# Recognition of a CopG domain protein by a helical minibinder

The target was a ribbon-helix-helix CopG domain-containing protein from *Sphingopyxis*, possibly represented here by a single domain. Its binding site comprised two helical stretches and the loop between them, with aromatic and aliphatic side chains set among charged ones.

Target sequence: MPRMTKQTVVSTRIDADTAALMDNLATAQGRSRAWLVAQAVREYAEREAEMLAFVEEGERSAREHPLISADEMHQWIATKRTEIQAKRNKDAT

The binder had 72 residues and three helices.

Starting sequence: SAVAQTRGFSNELVDIAKQFRIDNAEILAALKTLDEFTSYSERQTPSPDIRRGYVVHLQKDLRKLIRLFDAL

Structure prediction before any mutation:
Amino acid sequence: MPRMTKQTVVSTRIDADTAALMDNLATAQGRSRAWLVAQAVREYAEREAEMLAFVEEGERSAREHPLISADEMHQWIATKRTEIQAKRNKDAT
Amino acid sequence: SAVAQTRGFSNELVDIAKQFRIDNAEILAALKTLDEFTSYSERQTPSPDIRRGYVVHLQKDLRKLIRLFDAL
Repeated sequence: MPRMTKQTVVSTRIDADTAALMDNLATAQGRSRAWLVAQAVREYAEREAEMLAFVEEGERSAREHPLISADEMHQWIATKRTEIQAKRNKDAT
Repeated sequence: SAVAQTRGFSNELVDIAKQFRIDNAEILAALKTLDEFTSYSERQTPSPDIRRGYVVHLQKDLRKLIRLFDAL
């Protein structure tokens, strides 16, 4: 027997402006609204799953490197801006 | 929040790059990477564990930018 992709039904409500956009896109692409919605959900799910795996990799890296505090970052930014300005001024003389 | 703070840092670093006309390719690519991932993170409603993972990865991107700017 051939193997078939299982499908399920998901129902939700979306606002009228979004529904109108989906209808216009479906018409422009020569597709049904149902097809377009299914495609949008698939693409969203695949992108988010890929990004989740990427984020989890970063989690492992963080155990080796303490987080930079907001104060440390603000101080570095302020110092760096001043340092670059000073170098530019010195080079111009 | 940590994501909102990172948006602020990303904007300030972009402003520095514009102000001083920095055209270093590695810096510009790293700024784009930080901006894209910050934007992605802002759109999410993750569980606490996944949120911590986002913050950690944003920190990794920030550390790279710190190294690149310090090398100027």

Structures and binding outcomes alike came from computational prediction, and none was measured. Each variant carried one edit and was compared with the reference, the best design up to that point.

## 1. Y54M

Y54M, in binder helix 3, was predicted to leave stability essentially unchanged. Tyrosine had rested against target Val55, whereas methionine found no consistent partner. Binder Arg63 gained a contact with target His65, but the starting design remained the reference.

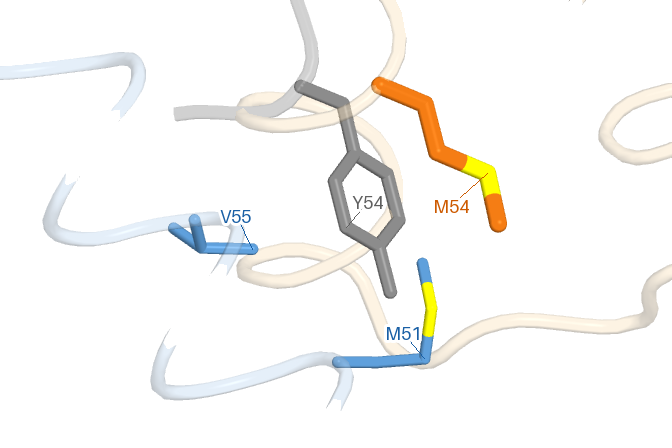
Y54M is shown with the old side chain in gray, the new in orange, and target Met51 and Val55 in blue. Each close-up shows one of several predicted models, with close polar atoms joined by dashes; some don't hold up in repeat predictions, and the text doesn't count them.

## 2. R52L

R52L, also in helix 3, was neutral in the prediction and was not kept. Arginine had formed a salt bridge with target Glu59, which leucine only grazed. That ion pair therefore appeared dispensable.

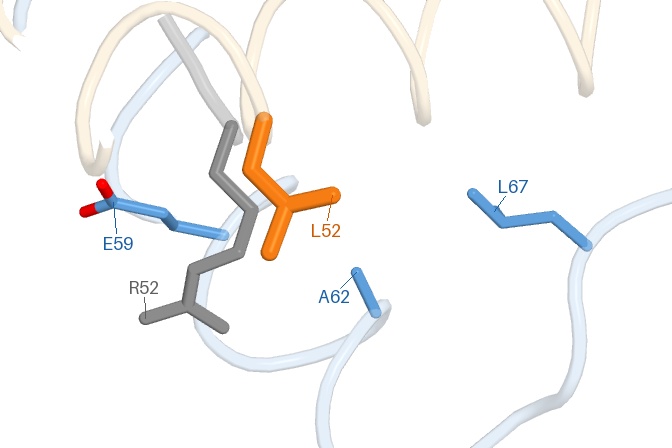
R52L is shown with target Glu59, Ala62 and Leu67.

## 3. F69V

F69V, near the end of helix 3, was predicted to destabilize the complex greatly and was rejected. Phenylalanine had lain against target Trp76 and Lys80, and the variant could not be placed reliably. Valine probably lacked the reach and surface to replace the ring.

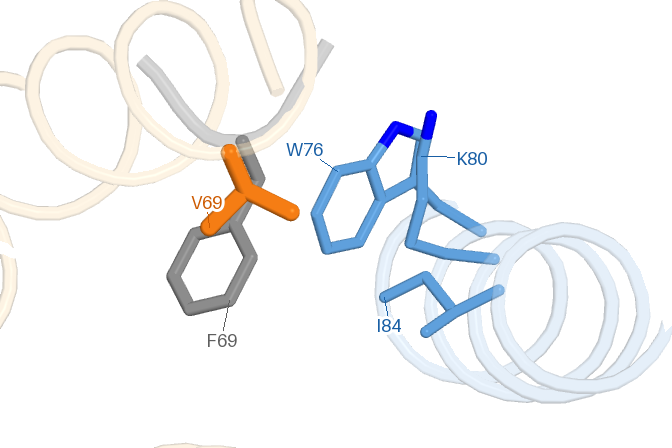
F69V is shown with target Trp76, Lys80 and Ile84.

## 4. Y40M

Predicted stability hardly moved with Y40M in helix 2, and the reference stood. Methionine preserved neither tyrosine's hydrogen bond to target Glu48 nor its packing against target Met51. Nearby contacts shifted, perhaps in compensation, with binder Ile50 replacing binder Phe37 against Met51.

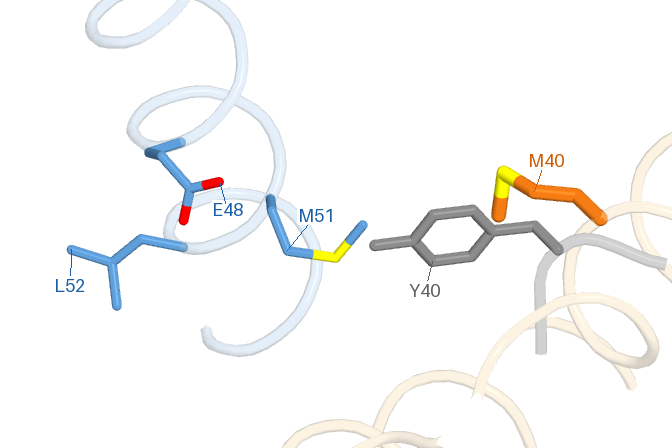
Y40M is shown with target Glu48, Met51 and Leu52.

## 5. E12Q

E12Q, in helix 1, had little predicted effect and was not retained. Glutamine stayed against target Ile77 but gave up the salt bridge to target Arg81, suggesting that the charge was not essential.

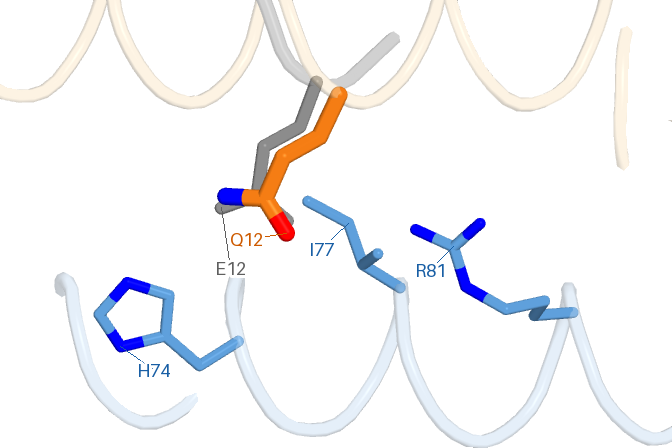
E12Q is shown with target His74, Ile77 and Arg81.

## 6. R63D

A large destabilization was predicted for R63D in helix 3, which was discarded. Arginine had reached the target loop, hydrogen bonding to the Pro66 backbone and touching Ile68. No dependable binding geometry emerged with aspartate, plausibly because its short, acidic side chain could not donate that bond.

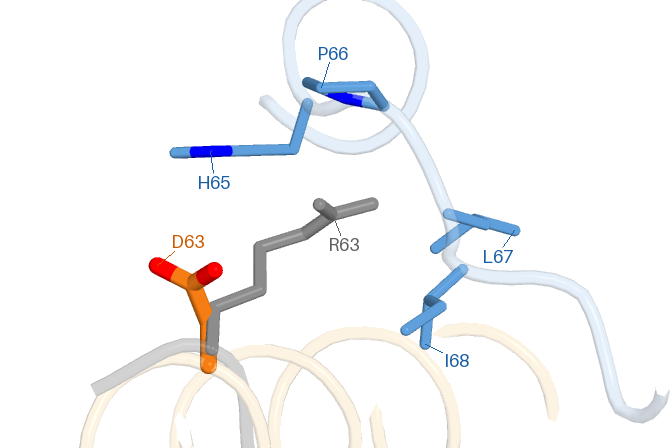
R63D is shown with target His65, Pro66, Leu67 and Ile68.

## 7. V56H

V56H, in helix 3, was predicted neither to stabilize nor to destabilize the complex, so valine stayed. Histidine met the same target residues, Gly58 and Ala62, indicating room for a larger, more polar group.

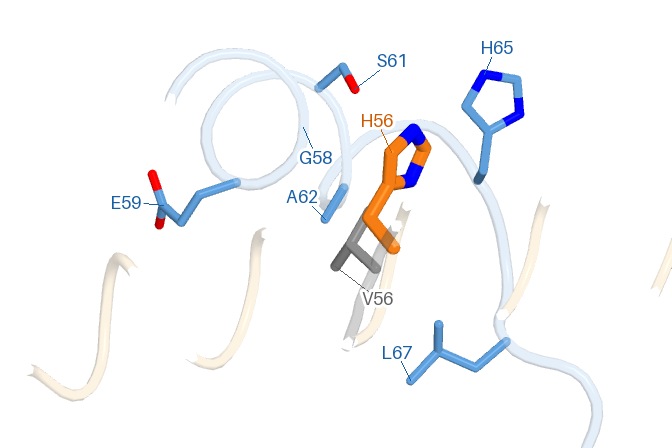
V56H is shown with target residues including Gly58, Ser61 and Ala62.

## 8. D70V

D70V, late in helix 3, was predicted to destabilize the complex severely and was dropped. Aspartate had made a hydrogen bond to target Trp76 and a salt bridge to target Lys80. Valine could supply neither, a likely reason why the variant's placement became uncertain.

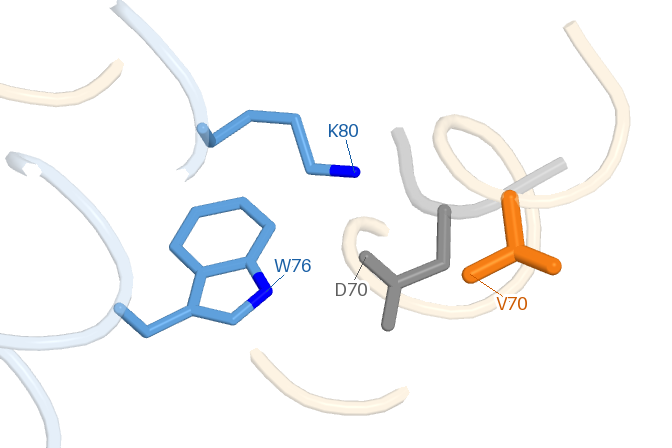
The D70V variant is overlaid on the reference pose, with target Trp76 and Lys80.

## 9. V56G

V56G was predicted to stabilize the complex and became the reference. Where valine had pressed against target Gly58 and Ala62, glycine only brushed the surface. Binder Lys60 gained a salt bridge to target Glu57, and binder Arg63 moved its hydrogen bond from the target's Pro66 backbone to Ser61. The benefit may have come from these neighbors rather than from glycine's own contacts.

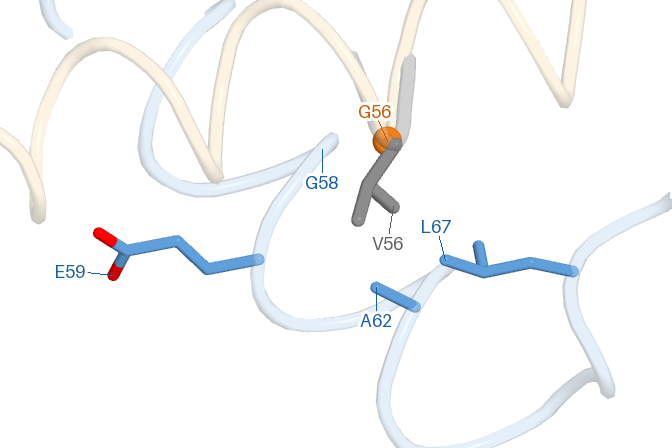
V56G is shown with target Gly58, Glu59, Ala62 and Leu67.

## 10. E12I

E12I was strongly destabilizing in the prediction and was rejected. Glutamate had engaged target Ile77 and Arg81, but isoleucine yielded no trustworthy arrangement. Since glutamine had been tolerated earlier, lost polarity or branching near the backbone seemed a likelier cause than lost charge.

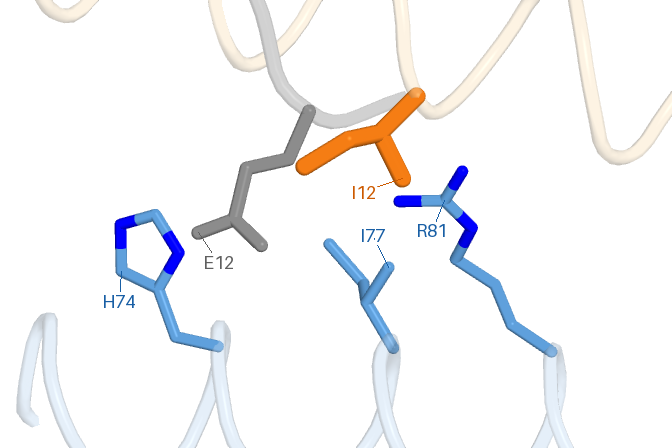
E12I is shown with target His74, Ile77 and Arg81.

## 11. I16Q

The helix 1 edit I16Q was predicted to destabilize the complex greatly and was set aside. Isoleucine had leaned on target Arg81, and without it the binding mode was unresolved. A polar amide may have been a poor partner for the hydrocarbon portion of that arginine.

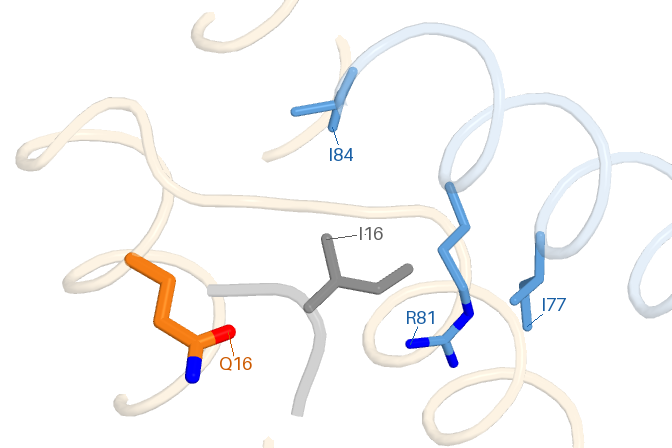
The I16Q variant is overlaid on the reference pose, with target Ile77, Arg81 and Ile84.

## 12. H57K

H57K, in helix 3, was predicted to destabilize the complex and was not kept. Histidine had touched target Phe54 and Glu57, while lysine retained only the latter. Binder Phe37 also lost contact with target Phe54. New polar interactions elsewhere apparently failed to make up for the lost packing.

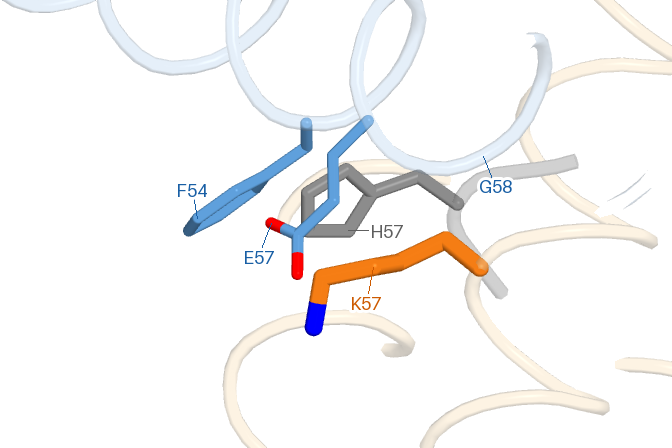
H57K is shown with target Phe54, Glu57 and Gly58.

## 13. L62F

Destabilization was predicted for L62F in helix 3, so leucine stayed. Phenylalanine settled against target Met73, which leucine had scarcely reached, but binder Ile66 lost its contact with that methionine. The larger ring may have displaced a better-fitting neighbor.

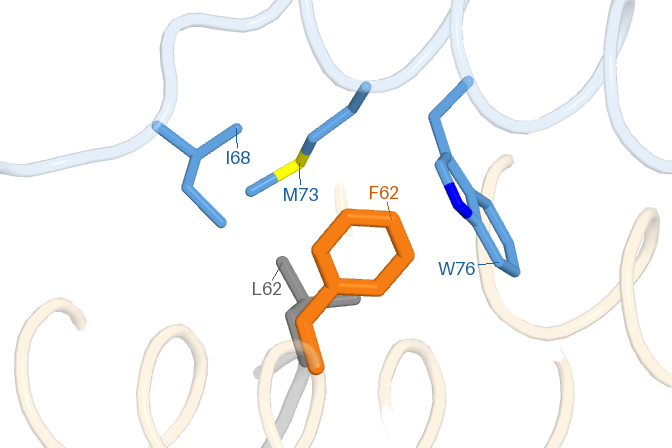
L62F is shown with target Ile68, Met73 and Trp76.

## 14. F69Q

F69Q was predicted to destabilize the complex severely and was discarded. The reference ring had spanned target Trp76, Lys80 and Ile84, whereas the glutamine variant could not be positioned with confidence. Together with the valine result, this suggested a need for a large nonpolar surface.

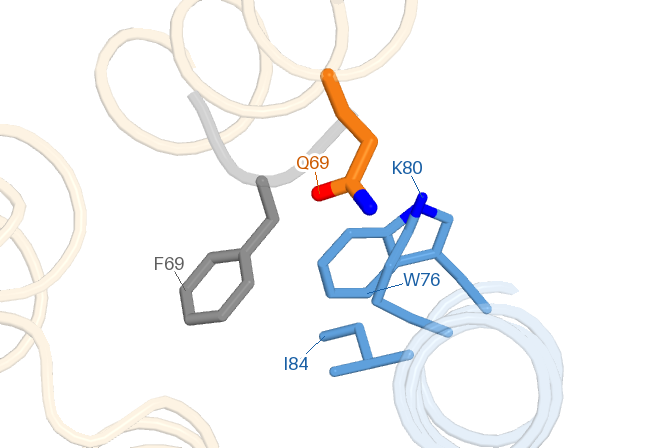
The F69Q variant is overlaid on the reference pose, with target Trp76, Lys80 and Ile84.

## 15. Y54M

Y54M, now made alongside V56G, was predicted to stabilize the complex and was carried forward. Tyrosine had contacted target Met51 and Val55, while methionine lay against target Met51 and Phe54. The same edit had been neutral in the starting design, so V56G may have altered the fit enough for the flexible chain to reach this hydrophobic patch.

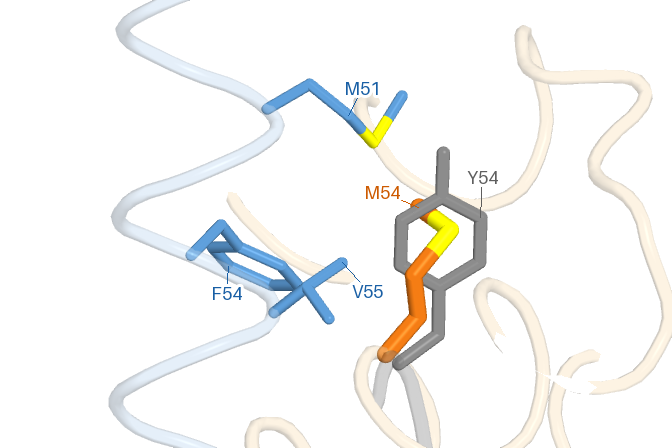
Y54M is shown with target Met51, Phe54 and Val55.

## 16. E12Y

E12Y was predicted to destabilize the complex, and glutamate was retained. Tyrosine kept the contact with target Ile77 and added target His74, but lost the bridge to target Arg81. Across the substitutions here, a flexible polar chain seemed preferable to a branched or aromatic one.

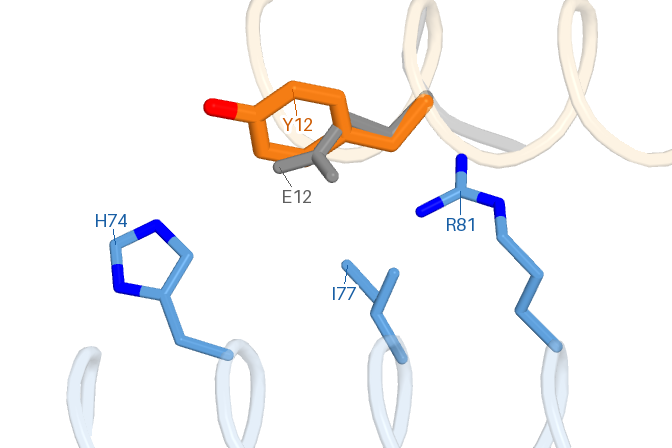
E12Y is shown with target His74, Ile77 and Arg81.

## 17. F37H

In helix 2, F37H was predicted to stabilize the complex and joined the reference. Both phenylalanine and the smaller, more polar histidine rested against target Phe54, so the contacts did not explain the gain.

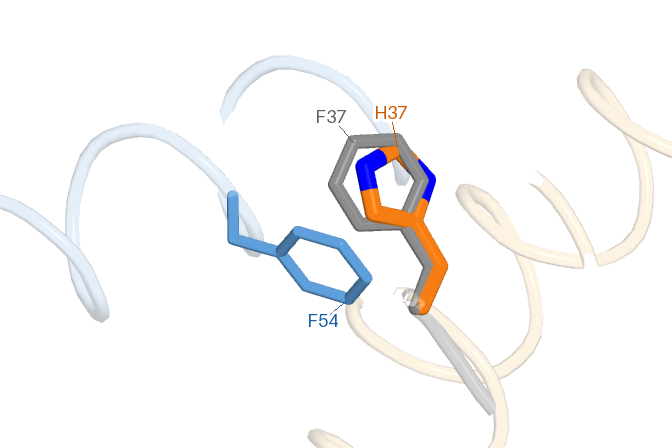
F37H is shown with target Phe54.

## 18. P46V

P46V, in the loop before binder helix 3, left predicted stability about the same and was not adopted. Unlike proline, valine reached target Met51, but binder Tyr40 lost that contact. One interaction seemed simply to replace another.

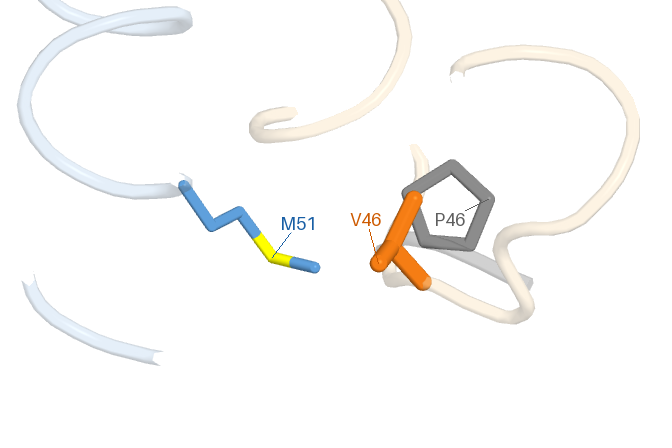
P46V is shown with target Met51.

## 19. G56M

No appreciable change in stability was predicted for G56M, and glycine remained. Methionine lay across target Gly58, Glu59 and Ala62, where glycine had made little contact, while binder Tyr40 lost target Met51. This tolerance argued against small size alone as the explanation for glycine's advantage over valine.

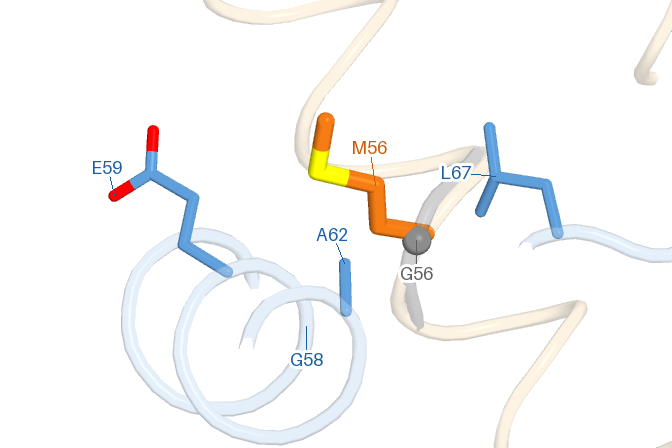
G56M is shown with target Gly58, Glu59, Ala62 and Leu67.

## The resulting design

The best design was variant 17, which combined F37H, Y54M and V56G. Its interface was modelled with confidence, and its complex was predicted to be far more stable than the starting one.

Final sequence: SAVAQTRGFSNELVDIAKQFRIDNAEILAALKTLDEHTSYSERQTPSPDIRRGMVGHLQKDLRKLIRLFDAL

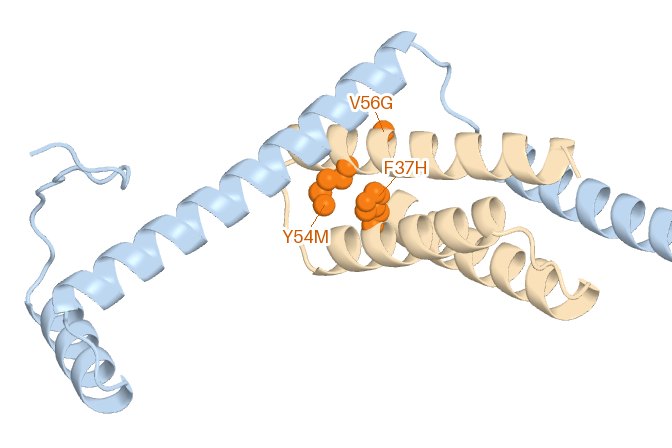
The final complex is shown with the target in pale blue, the binder in pale orange, and side chains differing from the start as orange spheres.

## What the predictions favored

Around target Trp76, Lys80 and Arg81, the predictions favored a large hydrophobic ring at binder position 69, an acidic hydrogen-bond acceptor at 70, a nonpolar chain at 16, and glutamate or glutamine at 12. Binder Phe9, Leu13, Phe20 and Ile66 also lined this helix, although none was varied. Near the target loop, the long, basic Arg63 of the binder was much preferred to aspartate.

At the target's Met51 and Phe54 patch, the favored binder residues were histidines at 37 and 57 and, with Gly56 present, methionine at 54. Methionine served about as well as glycine at 56.

The predictions argued against shrinking binder Phe69 or making it polar, removing the polar group at 70, reversing the charge at 63, and placing glutamine at 16. They also disfavored isoleucine or tyrosine at 12, lysine at 57 and phenylalanine at 62.